# Binding the charged strand edge of an acyl-CoA thioester hydrolase

The target is an acyl-CoA thioester hydrolase from Celerinatantimonas, an enzyme that cleaves the thioester bond of acyl-CoA molecules. The site poses a mixed chemical problem. A greasy strip of valine, isoleucine, leucine, methionine and proline runs between several lysines and arginines, with a lone glutamate to one side. A binder has to cover the strip with nonpolar side chains while answering the positive charges around it.

Every structure and every outcome here is computed: a structure prediction model's confidence in the interface decides what counts as better, and no assay is involved.

Target sequence: MAQLTLRVYYEDTDAGGIVYHANHLKYMERGRTEMLRDLGYEQDVLMAEGLAFVASEVNIKYHHPARFNELLTVTTEIEKLRRVGILFHQSIHNQALKLIASADVMIASIDPNLMKPKVIPAKMKEVFQRAL

Starting binder sequence: SDFDKIYNEAEKIVEEARGDIEEFKKRLRKLLYKVVRVELRERGEKLSEKKIKKIAEKSLKILAKAYAGGISFNKLVVKMYFLVLDYIDESLAD

The starting binder is a 94-residue helical minibinder that makes its contacts through helices 1, 2 and 4. Its Phe3, Tyr7, Val77, Val78 and Phe82 cover nonpolar target surface, mostly around the target's Pro117, Val84 and Ile86. Its Glu39, Asp86 and Asp89 pair with target Arg83, Lys80 and Arg82, while its Lys79 pairs with target Glu57. This design is the first "current lead".

## Round 1: histidine in place of Lys75

Lys75 sits on helix 4 of the binder, at the rim of the interface, where it makes only slight contact with the target's Ser56. The change is histidine in place of Lys75. The likely effect of this change is that predicted binding gets neither stronger nor weaker, so the lead stays as it is. His75 is modelled against the target's Ser56 and Glu57, with a hydrogen bond to Glu57. That extra polar contact at the rim probably adds little overall.

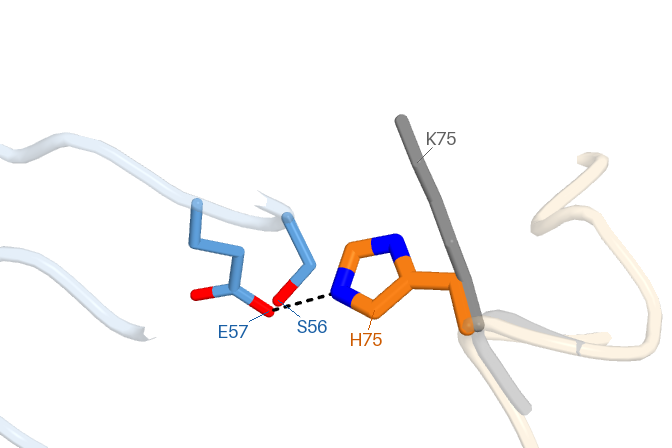
Histidine in place of Lys75 near target Ser56 and Glu57, with the old side chain gray, the new one orange and the target blue. Throughout, dashed lines are the polar contacts of just the one model drawn; the text follows the consensus of the predictions, so the two can differ.

## Round 2: tyrosine in place of Glu42 and Asp86

Two acids change to tyrosine. Glu42, on helix 2, lies just within reach of target Arg83. Asp86, on helix 4, forms salt bridges with target Lys80 and Arg82. Predicted affinity for the target after tyrosine at both positions: greatly reduced. The pair is dropped. The model gives no reliable placement for either tyrosine. Losing negative charge beside basic residues is a plausible cause, though the round can't divide the blame.

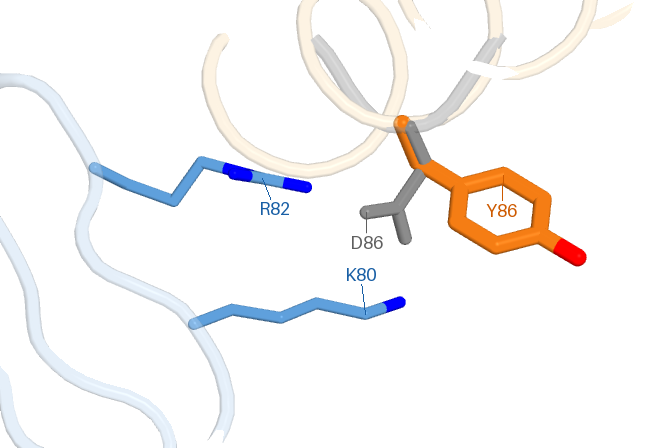
Tyrosine in place of Asp86, laid onto the earlier design's pose, near target Lys80 and Arg82.

## Round 3: changes at Asp4, Glu39, Lys79 and Phe82

Four changes arrive together: glutamate in place of Asp4, aspartate in place of Glu39, tyrosine in place of Lys79 and glutamine in place of Phe82. Asp4 only grazes target Lys116. Glu39 pairs with target Arg83, and Lys79 with target Glu57. Phe82 covers target Arg82, Gly85, Ile86, Leu87 and Met106. When introduced into this binder, the set is predicted to impair binding badly, and the lead stands. The new contacts can't be read with confidence. Polar glutamine probably suits that nonpolar pocket poorly, but the other three changes may also contribute.

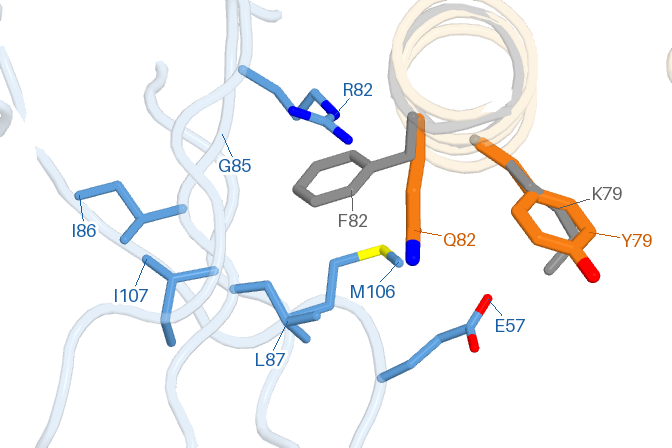
Glutamine in place of Phe82 and tyrosine in place of Lys79, laid onto the earlier pose, near target Glu57, Arg82, Ile86, Leu87 and Met106.

## Round 4: glutamate in place of Tyr7, aspartate in place of Asn74

Tyr7, on helix 1, rests against target Lys116 and Pro117. Asn74, on helix 4, touches the same two residues, and its side chain hydrogen-bonds to the backbone of target Met115. Glutamate replaces the first and aspartate the second. The effect of this pair on the binder: computed binding falls far below the current lead, which is kept. No dependable pose emerges. Both changes swap a neutral side chain for a charged one, which may fit badly against proline even with a lysine nearby.

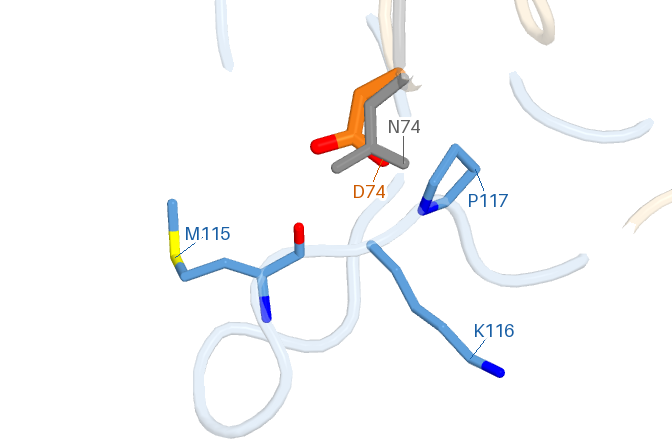
Aspartate in place of Asn74, laid onto the earlier design's pose, near target Met115, Lys116 and Pro117.

## Round 5: aspartate in place of Asn74, asparagine in place of Asp89

Aspartate again replaces Asn74, with its hydrogen bond to the Met115 backbone and its contacts with target Lys116 and Pro117. This time asparagine also replaces Asp89, which pairs with target Arg82 near the end of helix 4. With these two changes, the binder is predicted to hold the target much less firmly, and neither is carried forward. The interface is not modelled clearly enough to read. Asparagine has no charge to offer the arginine, a likely part of the loss, but the two effects remain tangled.

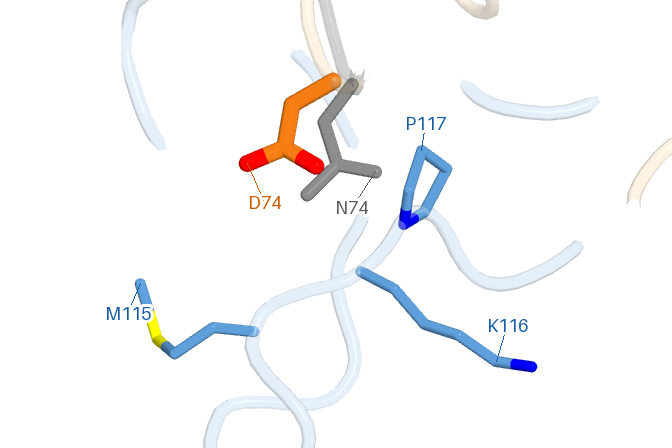
Aspartate in place of Asn74, laid onto the earlier design's pose, near target Met115, Lys116 and Pro117.

## Round 6: lysine in place of Glu39, alanine in place of Leu85

Glu39 forms a salt bridge with target Arg83, and Leu85, on helix 4, lies against target Arg82. The changes are lysine in place of Glu39 and alanine in place of Leu85. On this binder, the pair is predicted to bind the target more loosely, a clear loss though not among the most severe, so the lead remains. Neither new contact is placed with confidence. Lysine facing arginine should repel it, and alanine offers less surface, so either could be responsible.

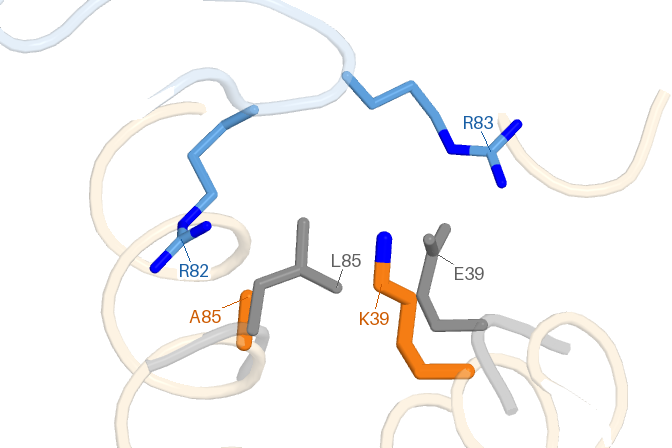
Alanine in place of Leu85 and lysine in place of Glu39, near target Arg82 and Arg83.

## Round 7: valine in place of Ala56

Ala56 is on helix 3, away from the target, and has no steady contact with it. Valine takes its place. The likely effect of this small enlargement is that predicted binding gets neither stronger nor weaker, and the lead is unchanged. Val56 makes no steady target contact either, which is consistent with the flat result.

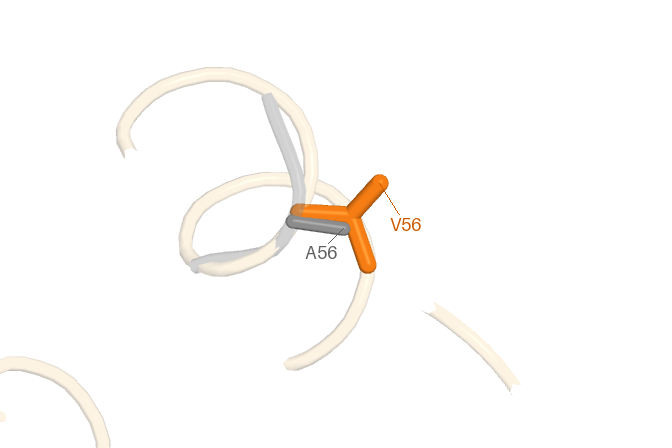
Valine in place of Ala56, with no target residue close enough to be drawn.

## Round 8: glutamine in place of Glu39, leucine in place of Lys75

Glu39 returns, still paired with target Arg83, this time replaced by glutamine. Leucine replaces Lys75, which brushes target Ser56. Predicted affinity for the target after both changes: sharply reduced. The lead keeps its original residues. The contacts can't be resolved. Glutamine is close to glutamate in size but lacks its charge, so a lost salt bridge is a reasonable suspicion, with leucine's share unknown.

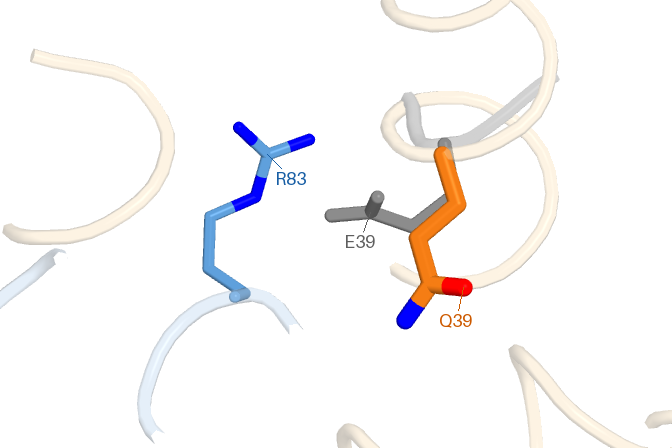
Glutamine in place of Glu39, laid onto the earlier design's pose, near target Arg83.

## Round 9: alanine in place of Val36, valine in place of Ile55

Val36 on helix 2 and Ile55 on helix 3 both lack steady contact with the target. Alanine replaces the first and valine the second, each a modest trimming of a nonpolar side chain. When introduced into this binder, the pair is predicted to improve binding, and both changes are carried forward in a new lead. Neither new residue has a steady target contact, so the contacts don't explain the gain. An effect within the binder itself is possible but not shown.

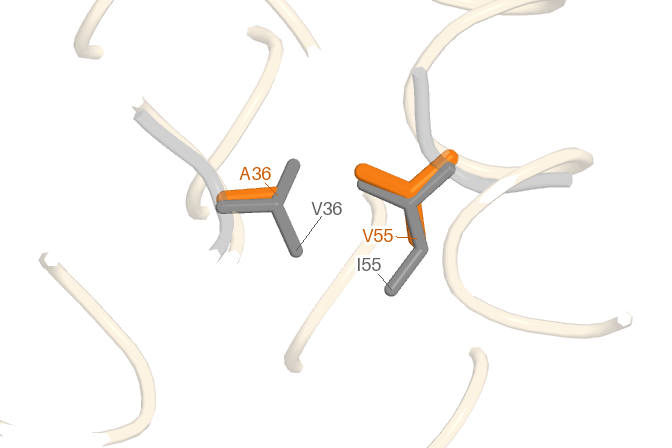
Alanine in place of Val36 and valine in place of Ile55, with no target residue close enough to be drawn.

## Round 10: glutamate in place of Val77

Val77 lies on helix 4 and, in the current lead, makes light contact with target Pro117. Glutamate replaces it, alone. The effect of glutamate on the binder: computed binding drops far below the lead, and valine stays. The model offers no trustworthy pose for Glu77. With only one change, the loss belongs to this position, probably because a charged side chain is a poor partner for proline.

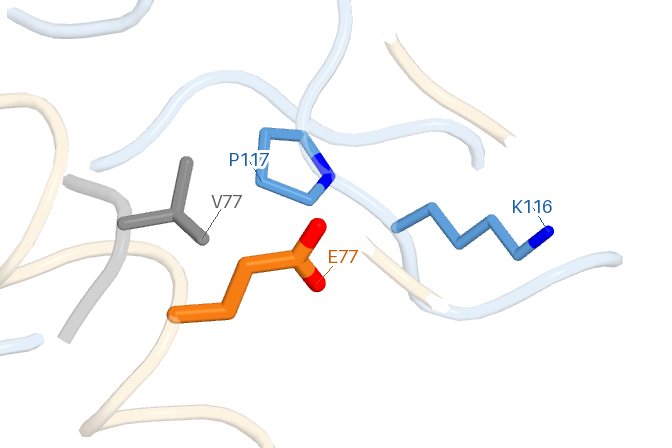
Glutamate in place of Val77, near target Lys116 and Pro117.

## Round 11: isoleucine in place of Phe3

Phe3, near the start of helix 1, covers target Val84, Pro117 and Val119. Isoleucine in place of Phe3 is the only change. With isoleucine, the binder is predicted to hold the target far less firmly, so phenylalanine remains. The new contacts are not modelled reliably. Isoleucine is still nonpolar, which suggests that the ring's size or aromatic character matters here.

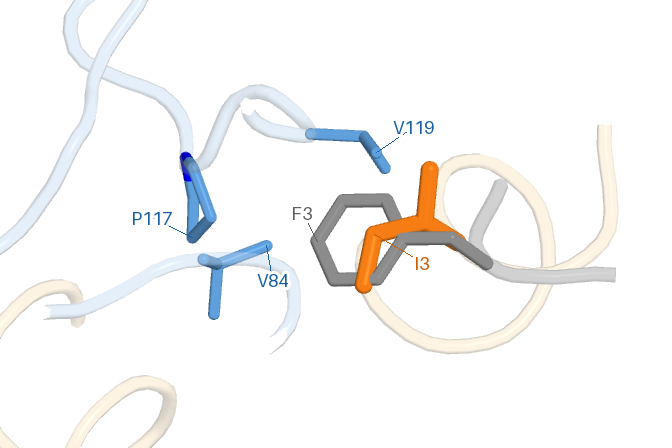
Isoleucine in place of Phe3, near target Val84, Pro117 and Val119.

## Round 12: leucine in place of Phe3

The same phenylalanine, with the same three target neighbors, now gives way to leucine. On this binder, leucine is predicted to bind the target more loosely, a plain loss, and the lead keeps Phe3. Leu3 still meets target Val84 and Val119 but exchanges Pro117 for Lys118, while the binder's Lys75 gains contact with target Ser56. Losing the aromatic ring against proline is the likeliest cost.

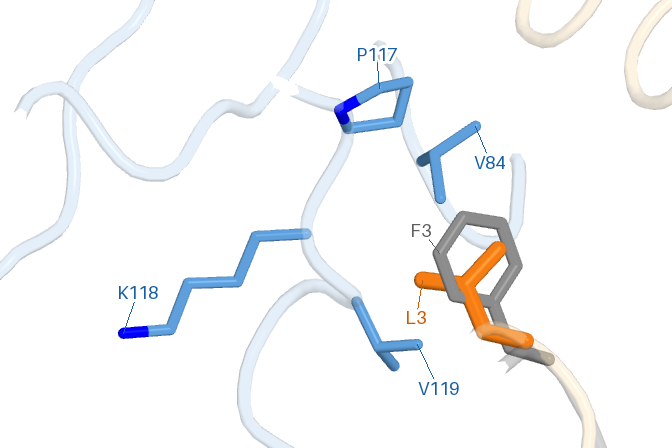
Leucine in place of Phe3, near target Val84, Pro117, Lys118 and Val119.

## Round 13: glutamate in place of Asp89

Asp89 forms a salt bridge with target Arg82. Glutamate in place of Asp89 keeps the negative charge and lengthens the side chain. The likely effect of this change is that predicted binding gets stronger, and Glu89 enters the new lead. It makes the same salt bridge with Arg82. The added length may suit the arginine better, though the listed contact is identical.

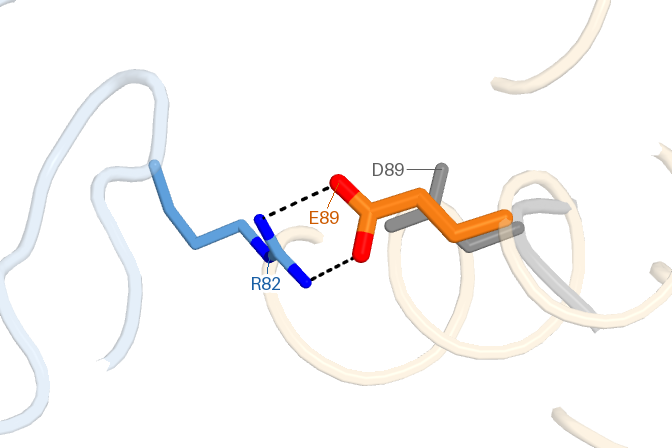
Glutamate in place of Asp89, near target Arg82.

## Round 14: changes at Leu28, Tyr33, Glu42 and Leu85

Phenylalanine replaces Leu28, isoleucine replaces Tyr33 and Glu42, and methionine replaces Leu85. Leu28 and Tyr33, on helix 2, have no steady target contact. In this lead Glu42 lies against target Arg83, and Leu85 against Arg82. Predicted affinity for the target after the four changes: improved. All four are carried forward. Ile42 and Met85 keep their predecessors' arginine contacts, and the other two still make none, so the contacts don't show which change helps.

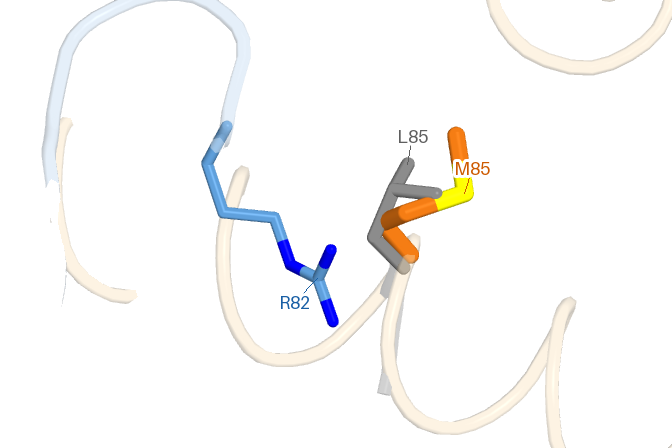
Methionine in place of Leu85, near target Arg82.

## Round 15: changes at Asp4, Tyr7, Ile42 and Tyr81

The changes are phenylalanine in place of Asp4, histidine in place of Tyr7, proline in place of Ile42 and valine in place of Tyr81. Asp4 grazes target Lys116, Tyr7 covers Lys116 and Pro117, Ile42 touches Arg83, and Tyr81 lies against Arg83 and Val84. When introduced into this binder, the set is predicted to impair binding severely, and none is kept. No pose is dependable. Proline tends to disrupt helices, so it is one suspect among four.

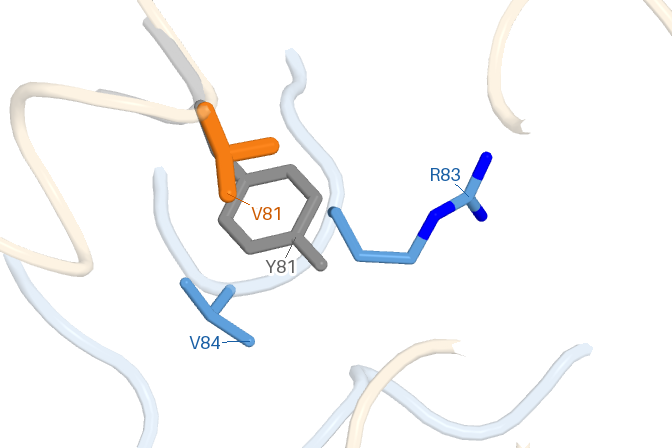
Valine in place of Tyr81, laid onto the earlier design's pose, near target Arg83 and Val84.

## Round 16: changes at Glu39, Ile42, Lys75 and Tyr81

Lysine replaces Glu39, the partner of target Arg83. Leucine replaces Ile42, which also touches Arg83. Glutamine replaces Lys75, now resting on Ser56, and phenylalanine replaces Tyr81, beside Arg83 and Val84. The effect of the set on the binder: computed binding falls far below the current lead, which stands. The new contacts are too uncertain to read. Placing lysine's positive charge near arginine is a likely contributor, but not an isolated one.

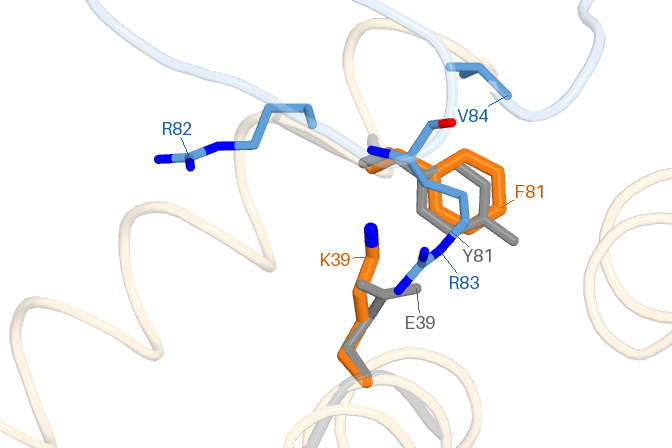
Phenylalanine in place of Tyr81 and lysine in place of Glu39, laid onto the earlier pose, near target Arg82, Arg83 and Val84.

## The best design

The overall best is the lead from round 14, which combines the changes of rounds 9, 13 and 14. Its predicted interface is confident, and it ranks far above the starting binder by the same computed measure.

Final binder sequence: SDFDKIYNEAEKIVEEARGDIEEFKKRFRKLLIKVARVELRIRGEKLSEKKIKKVAEKSLKILAKAYAGGISFNKLVVKMYFLVMDYIEESLAD

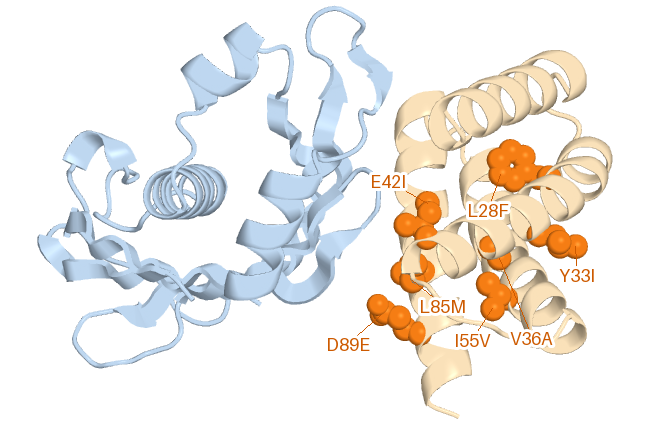
The whole final complex, with the target pale blue, the binder pale orange and the side chains that differ from the start shown as orange spheres.

## What this target wants from a binder

The predictions favor a nonpolar core framed by acids. The firmest lessons come from single changes. Position 3 wants phenylalanine against target Val84, Pro117 and Val119, since both isoleucine and leucine lose ground. Position 77 wants a small nonpolar residue beside Pro117, not glutamate. Position 89 wants an acid facing Arg82, with glutamate favored over aspartate.

Other positions carry more doubt because their changes came in groups. Glu39 looks worth keeping opposite Arg83: aspartate, glutamine and lysine all appear only in losing sets. Asp86 likewise seems suited to Lys80 and Arg82. Keeping Phe82 in its nonpolar pocket, Tyr7 and Asn74 near Lys116 and Pro117, Lys79 opposite Glu57, and Tyr81 beside Arg83 and Val84 is the cautious choice. Position 42 accepts isoleucine and position 85 accepts methionine within a winning set, but neither is proven to be the source of the gain.

Position 75, at the rim, tolerates histidine. Residues away from the target still deserve attention, since trimming Val36 and Ile55 together is predicted to help without any new contact. What the predictions disfavor most clearly is a charge set against Pro117 at position 77 or a smaller, non-aromatic residue at position 3. Positive charge facing the arginines is also best avoided, though that rests on grouped changes.